User: The target is the XRE-family helix-turn-helix DNA-binding regulator from Algoriphagus: MEHEVIVQISNKIKSIRKEKGMTLQDIADLAGVTKGLISQIENSRTIPSLLVLIQIVKALKVDLDSFFSELDLHAREAPILVQRKSAYVRFEKEAASGYEYSRIFTKKVKQSTIDIVLLEIQPGSSRDFVQTEAFEYKYIISGSVRYLFRDQEIDLEPGDSMLFDGRLEHNPVNIGDAPVQMLVVYFFEEKA

The starting minibinder is: MKKYKFDSKKLFELFSPEEIEKLAKEFGGEDKFYDYFYEQYQEALNIADFGDNFSNDKLSRAIIFIIFLNIKQEVAKKKKKKKKR

Folding the sequences together gives this model.
């Protein structure tokens, strides 16, 4: 992973320099570094300090945002991710009172983006049917929930789970007196 | 100089907790590691001068990734100097 990103940086610097008709000395002079350092960087022999790299990119006269944003850091991501409960991020998925979403992880895995969410549904909450362009896995941690579909209703208790195509219109309803908590995993497909 | 928000969550999205913990220990402990990260992050973004509305997630992740690599390279140089013979 790290070597692959270093090579991307090296290739981008070399490609842009050649595209603009600049010599190694031209970049070295503009960036305030030696020609030898530019050569080492272009051949993936070293990675410069971040500050020096910024100076080189500026010397190439390209947008910093574009240069850094185009790096593919996903070539290898951290193999083990840990999210503590205190670091969950609340977000709004629908404008509905009593439906509280907290994001745990979002991660690209092959051709899918996986979104792992904690959903809490307060007693007495209601909303309209929804659709999501993703497959959805639900695991009921606590409480009793009724999933309404257009043609059926499915009641789930703690320990039950369900997997369905989220494009089917659906609506989870808390049918108990305690909050419903469920783990939700969305599987979003990348568009071609 | 501006103070840009440093979101350490992005660091944990890029590298495992084990990798981060090991490197931080080798660099001189968590306090030194995160202080250096914060200083490098602030300096880099100020030199780049992205302004008050810096919110580019991809840019921020790339900067954090490169600082991590710079620290790894610095630690590796120290190990090389200690390994004499």
């Amino acid at each position: 992973m790290e070597h692959e990103v270093i090579v991307q940086i090296s290739n981008k610097i070399k490609s842009i320099r050649k595209e603009k008709g600049m010599t190694l000395q031209d970049i070295a002079d503009l960036a305030g570094v030696t020609k030898g350092l530019i050569s080492q960087i272009e051949n993936s022999r070293t990675i410069p300090s971040l500050l020096v790299l910024i100076q080189i990119v500026k010397a190439l006269k390209v947008d910093l945002d574009s240069f850094f944003s185009e790096l593919d850091l996903h070539a290898r991501e951290a193999p083990i991710l840990v999210q503590r409960k205190s670091a969950y991020v609340r977000f709004e998925k629908e404008a509905a009172s009593g439906y509280e979403y907290s994001r745990i992880f979002t991660k690209k895995v092959k051709q899918s983006t996986i979104d792992i969410v904690l959903l809490e549904i307060q007693p007495g909450s209601s909303r309209d049917f929804v659709q999501t362009e993703a497959f959805e896995y639900k695991y009921i941690i606590s409480g009793s929930v009724r999933y309404l579909f257009r043609d059926q209703e499915i009641d789930l208790e703690p320990g039950d789970s369900m997997l369905f195509d989220g494009r089917l219109e659906h609506n989870p309803v808390n049918i108990g007196d305690a909050p419903v908590q469920m783990l939700v995993v969305y599987f979003f497909e990348e568009k071609a | 100089m501006k103070k840009y928000k440093f979101d350490s969550k992005k660091l944990f999205e890029l590298f495992s907790p084990e990798e981060i913990e090991k490197l931080a220990k080798e660099f001189g402990g968590e306090d030194k590691f995160y202080d250096y990260f914060y200083e490098q992050y602030q300096e880099a973004l100020n030199i780049a001068d992205f302004g008050d509305n810096f919110s580019n997630d991809k840019l921020s992740r790339a900067i954090i990734f490169i600082i991590f690599l710079n620290i790894k390279q610095e630690v590796a140089k120290k190990k090389k100097k200690k390994k004499k013979r």

Where do they meet?

Expert: Binder helices 3 and 4 cover a hydrophobic patch around target Leu50, Leu51 and Phe68, bordered by Glu2, Lys58, Asp65 and Ser69. All structures and binding outcomes here are computed, not measured. Each step is compared with the parent, the best design so far.

User: What about Ala44Trp with Phe68Asn?

Expert: Binder Ala44, in helix 3, rests against target Leu50, while binder Phe68, in helix 4, grazes target Glu2. Predicted affinity falls sharply. The tryptophan meets target Leu50 and Ile54, the asparagine has no stable partner, and binder Glu43 loses target Leu51. Crowding is plausible, though either replacement could be responsible.

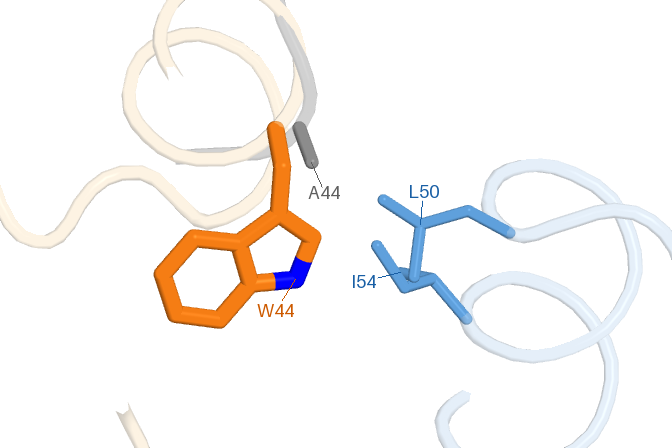
Ala44Trp beside target Leu50 and Ile54, with the old side chain gray, the new one orange and target residues blue. Dashes in these pictures mark polar contacts in a single prediction; the text goes by what most predictions agree on, which may be fewer bonds.

User: And Ala44Trp alone?

Expert: Replacing just that alanine beside target Leu50 also scores far below the parent. The ring touches target Leu50 and Leu51, and binder Glu43 again loses Leu51. Tryptophan alone suffices for the loss, probably because its rigid bulk fits poorly.

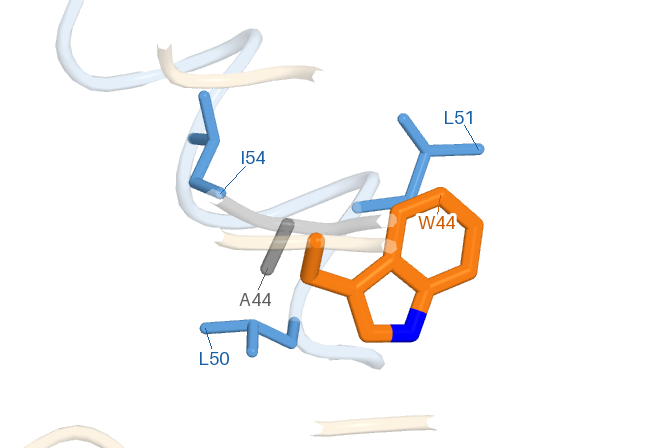
Ala44Trp with target Leu50, Leu51 and Ile54.

User: What does Glu43Lys do?

Expert: This helix 3 glutamate lies against target Leu51. Predicted affinity is essentially unchanged, so the parent stays. Lysine keeps the contact, suggesting that charge matters little here.

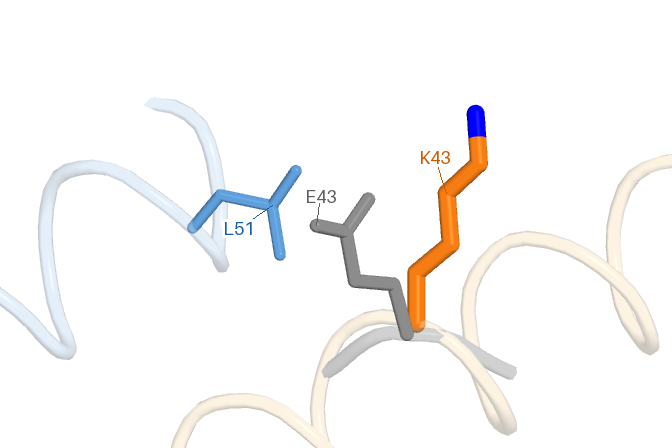
Glu43Lys beside target Leu51.

User: And Glu19Leu?

Expert: Binder Glu19, in helix 2, sits near the similarly charged target Glu2. The replacement scores level with the parent and is not kept. Leucine only brushes Glu2, and the repulsion it removes is probably minor.

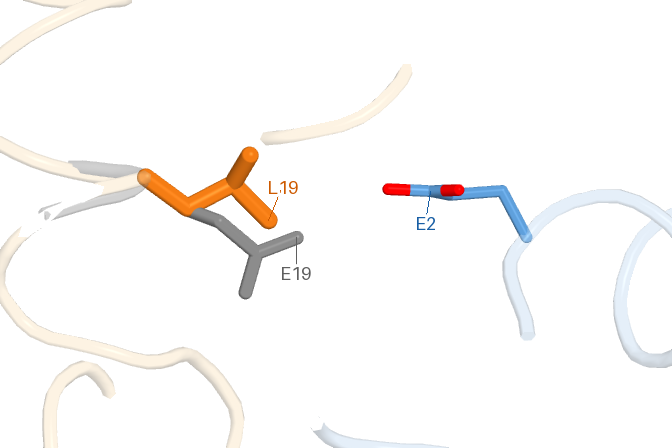
Glu19Leu near target Glu2.

User: How about Glu13Met with Ala44Gly?

Expert: Binder Glu13, in helix 1, has no lasting contact, and Ala44 touches target Leu50. The prediction is about even, leaving the parent in place. Methionine skims target Arg76, and glycine skims target Leu50 and Ile54. The alanine's methyl group seems dispensable, unless the replacements offset each other.

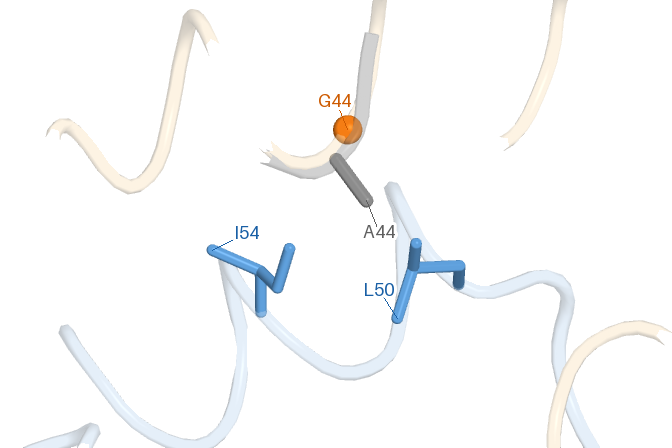
Ala44Gly with target Leu50 and Ile54.

User: What happens with Lys9Arg and Leu59His?

Expert: Binder Lys9, in helix 1, has no regular partner, while Leu59, in helix 4, contacts target Asp65 and Phe68. The pair is predicted to bind worse. The pose shifts and arginine reaches target Thr106. Histidine hydrogen-bonds to the target's Asp65 backbone and touches Ser69 but leaves Phe68, possibly a poor trade for hydrophobic contact.

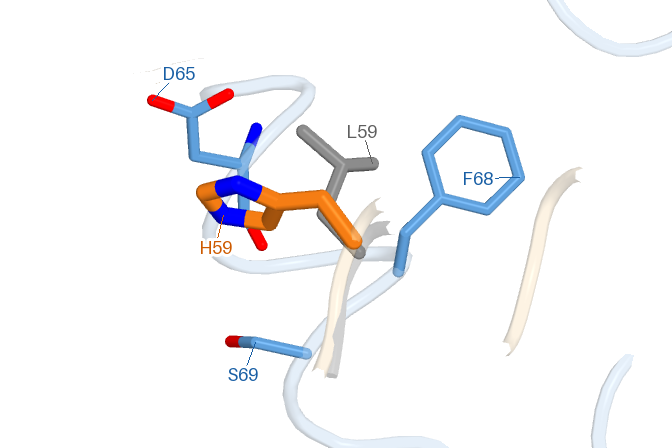
Leu59His with target Asp65, Phe68 and Ser69.

User: And Lys72Phe?

Expert: This helix 4 lysine forms a salt bridge with target Glu2. The replacement is expected to reduce affinity. Phenylalanine finds no stable contact and the binder shifts, so the lost charge pair is the likely cause.

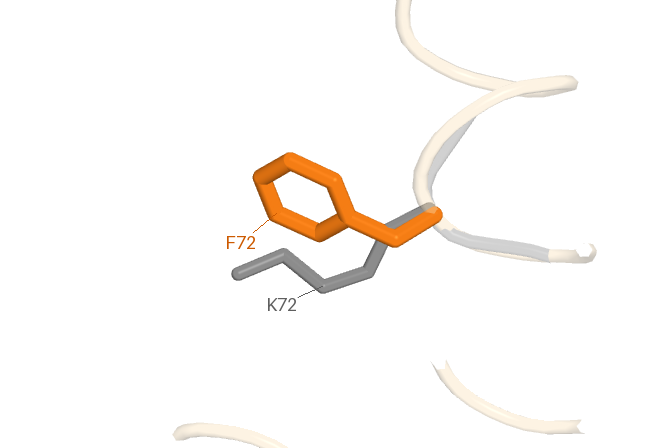
Lys72Phe, with no target residue close enough to draw.

User: What about Lys9Arg with Ala44Lys?

Expert: Binder Lys9 lacks a steady partner, and Ala44 sits against target Leu50. Predicted affinity holds about level, and neither is kept. In a shifted pose, arginine meets target Thr113 and Phe188 and bonds to the Glu189 backbone. Lysine touches target Leu50 and Leu51, perhaps bending to fit where tryptophan cannot.

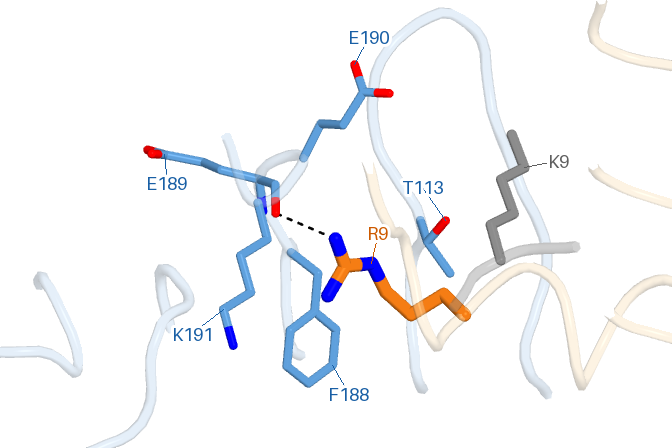
Lys9Arg with target Thr113, Phe188 and Glu189.

User: And Ala48Ile with Phe65Met?

Expert: Binder Ala48, in helix 3, grazes target Lys58 and Leu64. Binder Phe65, in helix 4, spans target Met1, Glu2, Val5 and Leu73. The pair comes out behind in the prediction. Isoleucine contacts target Ile54 and Leu64, but methionine misses Glu2, and binder Ile47 loses its backbone hydrogen bond to target Lys58. Either loss might matter.

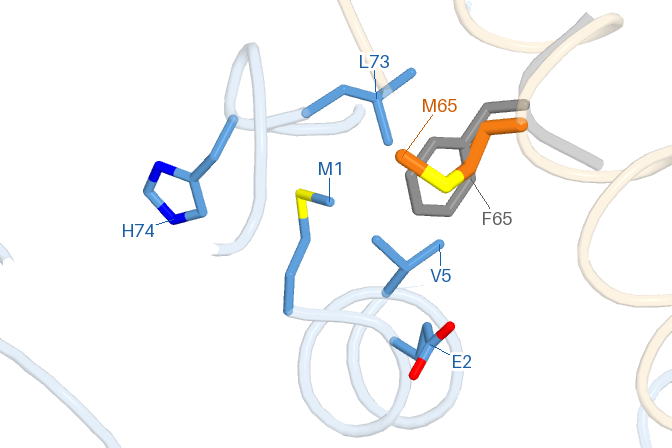
Phe65Met among target Met1, Glu2, Val5 and Leu73.

User: What does Asn53Glu do?

Expert: This loop asparagine makes no consistent target contact. Predicted affinity rises, and the variant becomes the parent. Glutamate has no partner either, but the pose shifts, bringing binder Met1 to target Arg90 while binder Phe50 leaves target Leu64 and Asp65. The contacts do not clearly explain the gain.

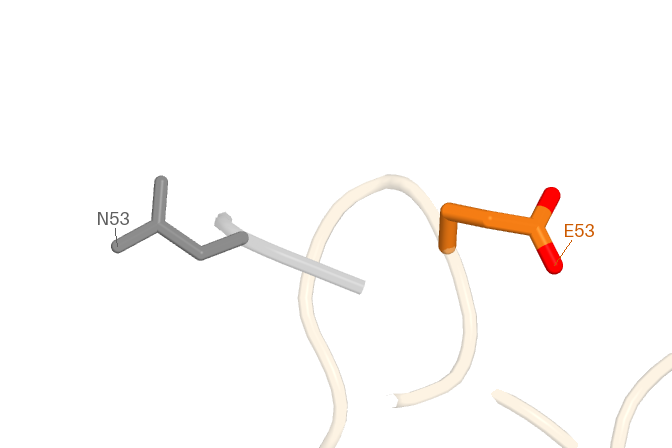
Asn53Glu, with no target residue near enough to show.

User: How about Asn56His with Arg61His?

Expert: Binder Asn56, in a loop, hydrogen-bonds to target Asp65 and Ser69. Binder Arg61, in helix 4, lies near the likewise positive target Lys108. The pair scores below the parent. Binder His56 keeps only the Asp65 bond, His61 brushes target Leu73, and the contacts with target Arg90 disappear. Losing the Ser69 bond may contribute.

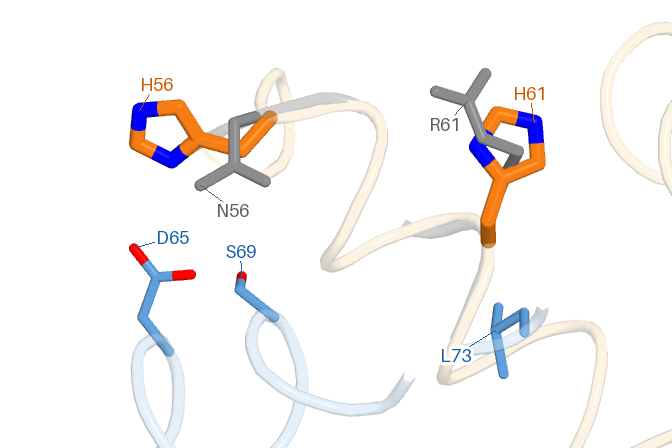
Asn56His and Arg61His with target Asp65, Ser69 and Leu73.

User: And Phe27His with Ile47Ala?

Expert: Binder Phe27, in helix 2, has no stable target contact. Binder Ile47, in helix 3, touches target Leu51 and bonds through its backbone to target Lys58. Predicted affinity falls. Histidine remains unengaged, while alanine keeps the bond but loses Leu51. It may be too short, though the histidine could also disturb the fold.

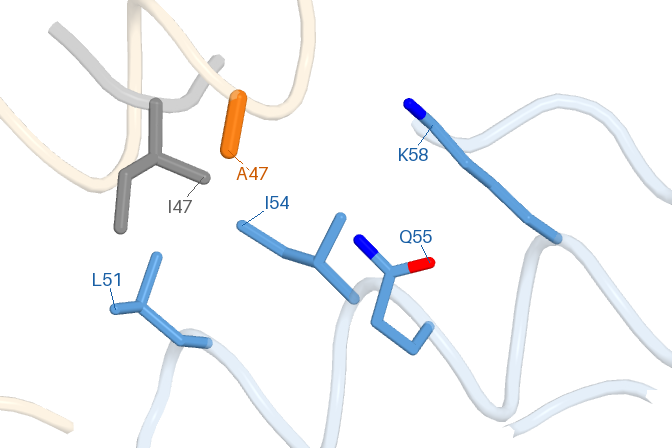
Ile47Ala with target Leu51, Ile54, Gln55 and Lys58.

User: What happens with Leu59Val and Ile63Phe?

Expert: In helix 4, binder Leu59 touches target Phe68, and binder Ile63 touches target Leu50. The pair is expected to enhance affinity, and both carry forward. Valine meets target Asp65 and Phe68, while phenylalanine spans target Leu50, Ile54 and Phe68. Binder Phe50 also regains its partners. The ring plausibly fills the patch as valine makes room, but their contributions are not separated.

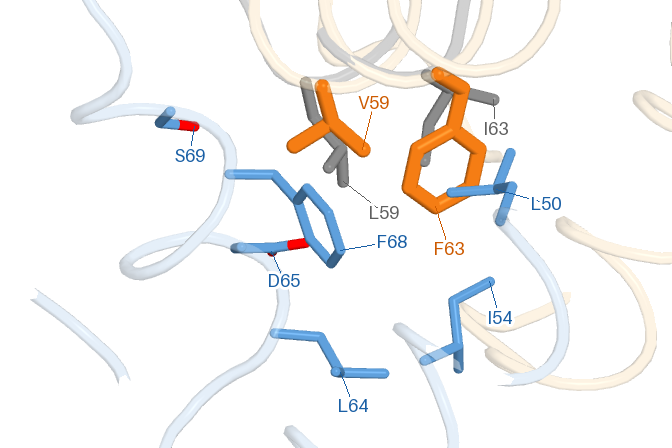
Leu59Val and Ile63Phe with target Leu50, Ile54, Asp65 and Phe68.

User: And Ala48Pro with Arg61Phe?

Expert: Binder Ala48 lightly touches target Ile54, Lys58 and Leu64, and binder Arg61 grazes target Leu73. This design is predicted to bind worse. Proline skims only Leu64, phenylalanine skims Leu73, and binder Asn56 loses its bond to target Ser69. Proline, lacking a backbone amide hydrogen, may distort helix 3.

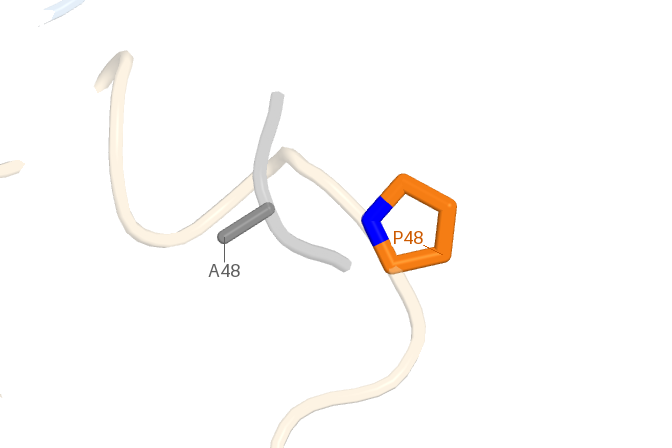
Ala48Pro, with no target residue within drawing range.

User: What about Val59Leu with Phe63Met?

Expert: The valine contacts target Asp65 and Phe68, and the phenylalanine covers target Leu50, Ile54 and Phe68. The pair comes out far behind in the prediction. Leucine retains only Phe68, and methionine only Leu50. This resembles the earlier leucine and isoleucine pairing, suggesting that the patch prefers a small residue beside a broad ring.

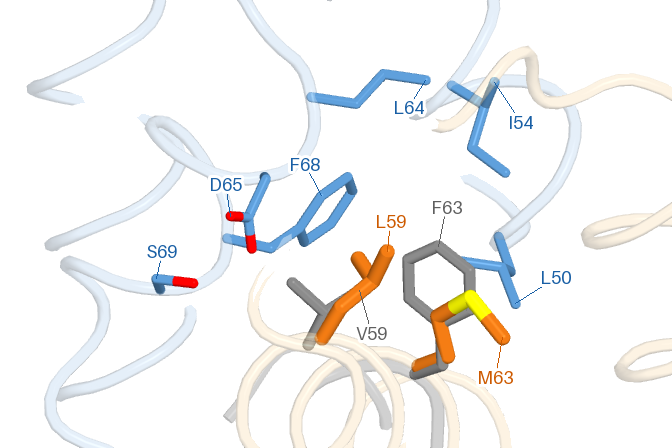
Val59Leu and Phe63Met with target Leu50, Ile54, Asp65 and Phe68.

User: And Phe63Tyr?

Expert: The parent's ring sits among target Leu50, Ile54 and Phe68. Predicted affinity falls. Tyrosine keeps those neighbors, but binder Phe50 loses target Leu64, and binder Asn56 loses its bond to target Ser69. The hydroxyl probably suits this nonpolar spot poorly, and new contacts with target Arg103 and Phe105 do not compensate.

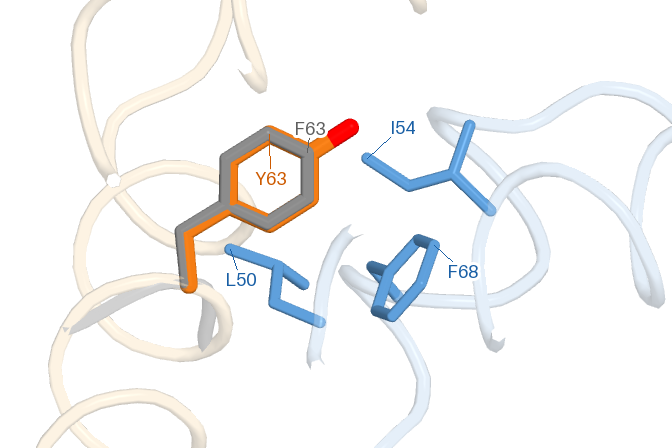
Phe63Tyr among target Leu50, Ile54 and Phe68.

User: How about Ile47Trp with Leu69Gly?

Expert: Binder Ile47 contacts target Leu51 and Lys58, while binder Leu69, in helix 4, lies against target Glu2 and Ile6. The pair scores far below the parent. Tryptophan keeps both partners and adds target Gln55, but glycine loses Ile6 and scarcely reaches Glu2. Glycine may leave a gap and loosen the helix, although tryptophan could share the blame.

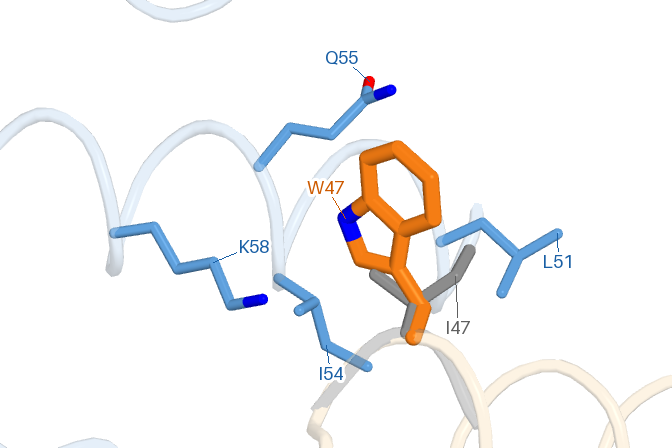
Ile47Trp with target Leu51, Ile54, Gln55 and Lys58.

User: And Glu43Ala with Ile47Leu?

Expert: Both helix 3 residues touch target Leu51, and the isoleucine's backbone bonds to target Lys58. The pair comes out ahead in the prediction and is kept. Those contacts persist, and leucine also reaches target Ile54. Its different branching may fit better, while alanine may stabilize the helix.

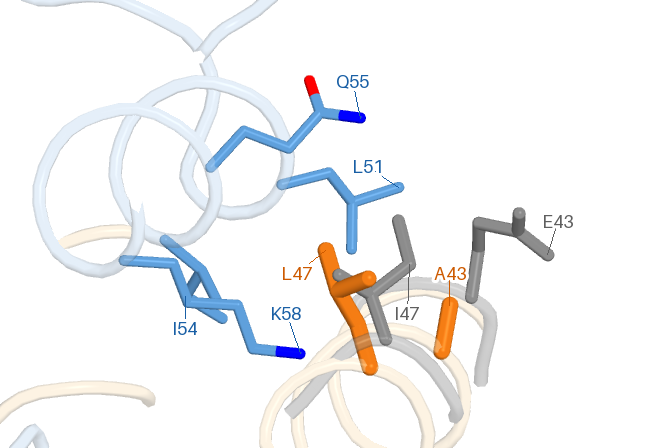
Ile47Leu and Glu43Ala with target Leu51, Ile54, Gln55 and Lys58.

User: Which design is best overall?

Expert: The one carrying Glu43Ala, Ile47Leu, Asn53Glu, Leu59Val and Ile63Phe has a confidently modelled interface and is predicted to bind far better than the start: MKKYKFDSKKLFELFSPEEIEKLAKEFGGEDKFYDYFYEQYQAALNLADFGDEFSNDKVSRAFIFIIFLNIKQEVAKKKKKKKKR

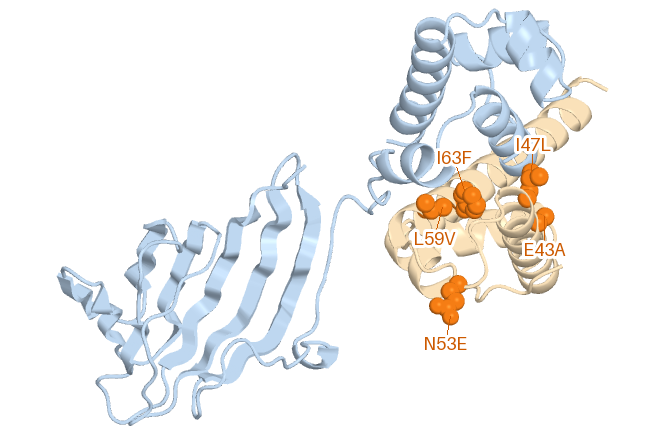
The final complex, with the target pale blue, the binder pale orange and replaced side chains as orange spheres.

User: What does this target want from a binder?

Expert: The predictions favor close hydrophobic coverage of target Leu50, Leu51, Ile54 and Phe68. The binder supplies it with aromatic Phe63 beside compact Val59, and aliphatic Leu47 beside small Ala43. Hydrophobic binder Phe65, Ile66 and Leu69 extend that surface toward target Val5, Ile6 and Ile9.

At the rim, the favored design pairs positive binder Lys72 with target Glu2, and polar binder Asn56 with target Asp65 and Ser69. Binder Asn70 and Gln73 bond to the target backbone but are untested, and Glu53 is favored for unclear reasons.

The predictions argue against tryptophan at binder position 44, a ring hydroxyl at 63 and phenylalanine in place of the salt bridge at 72. Less certainly, since they come from paired replacements, they also disfavor histidine at 56 or 59, methionine at 63 or 65, proline at 48, and trimming 47 or 69.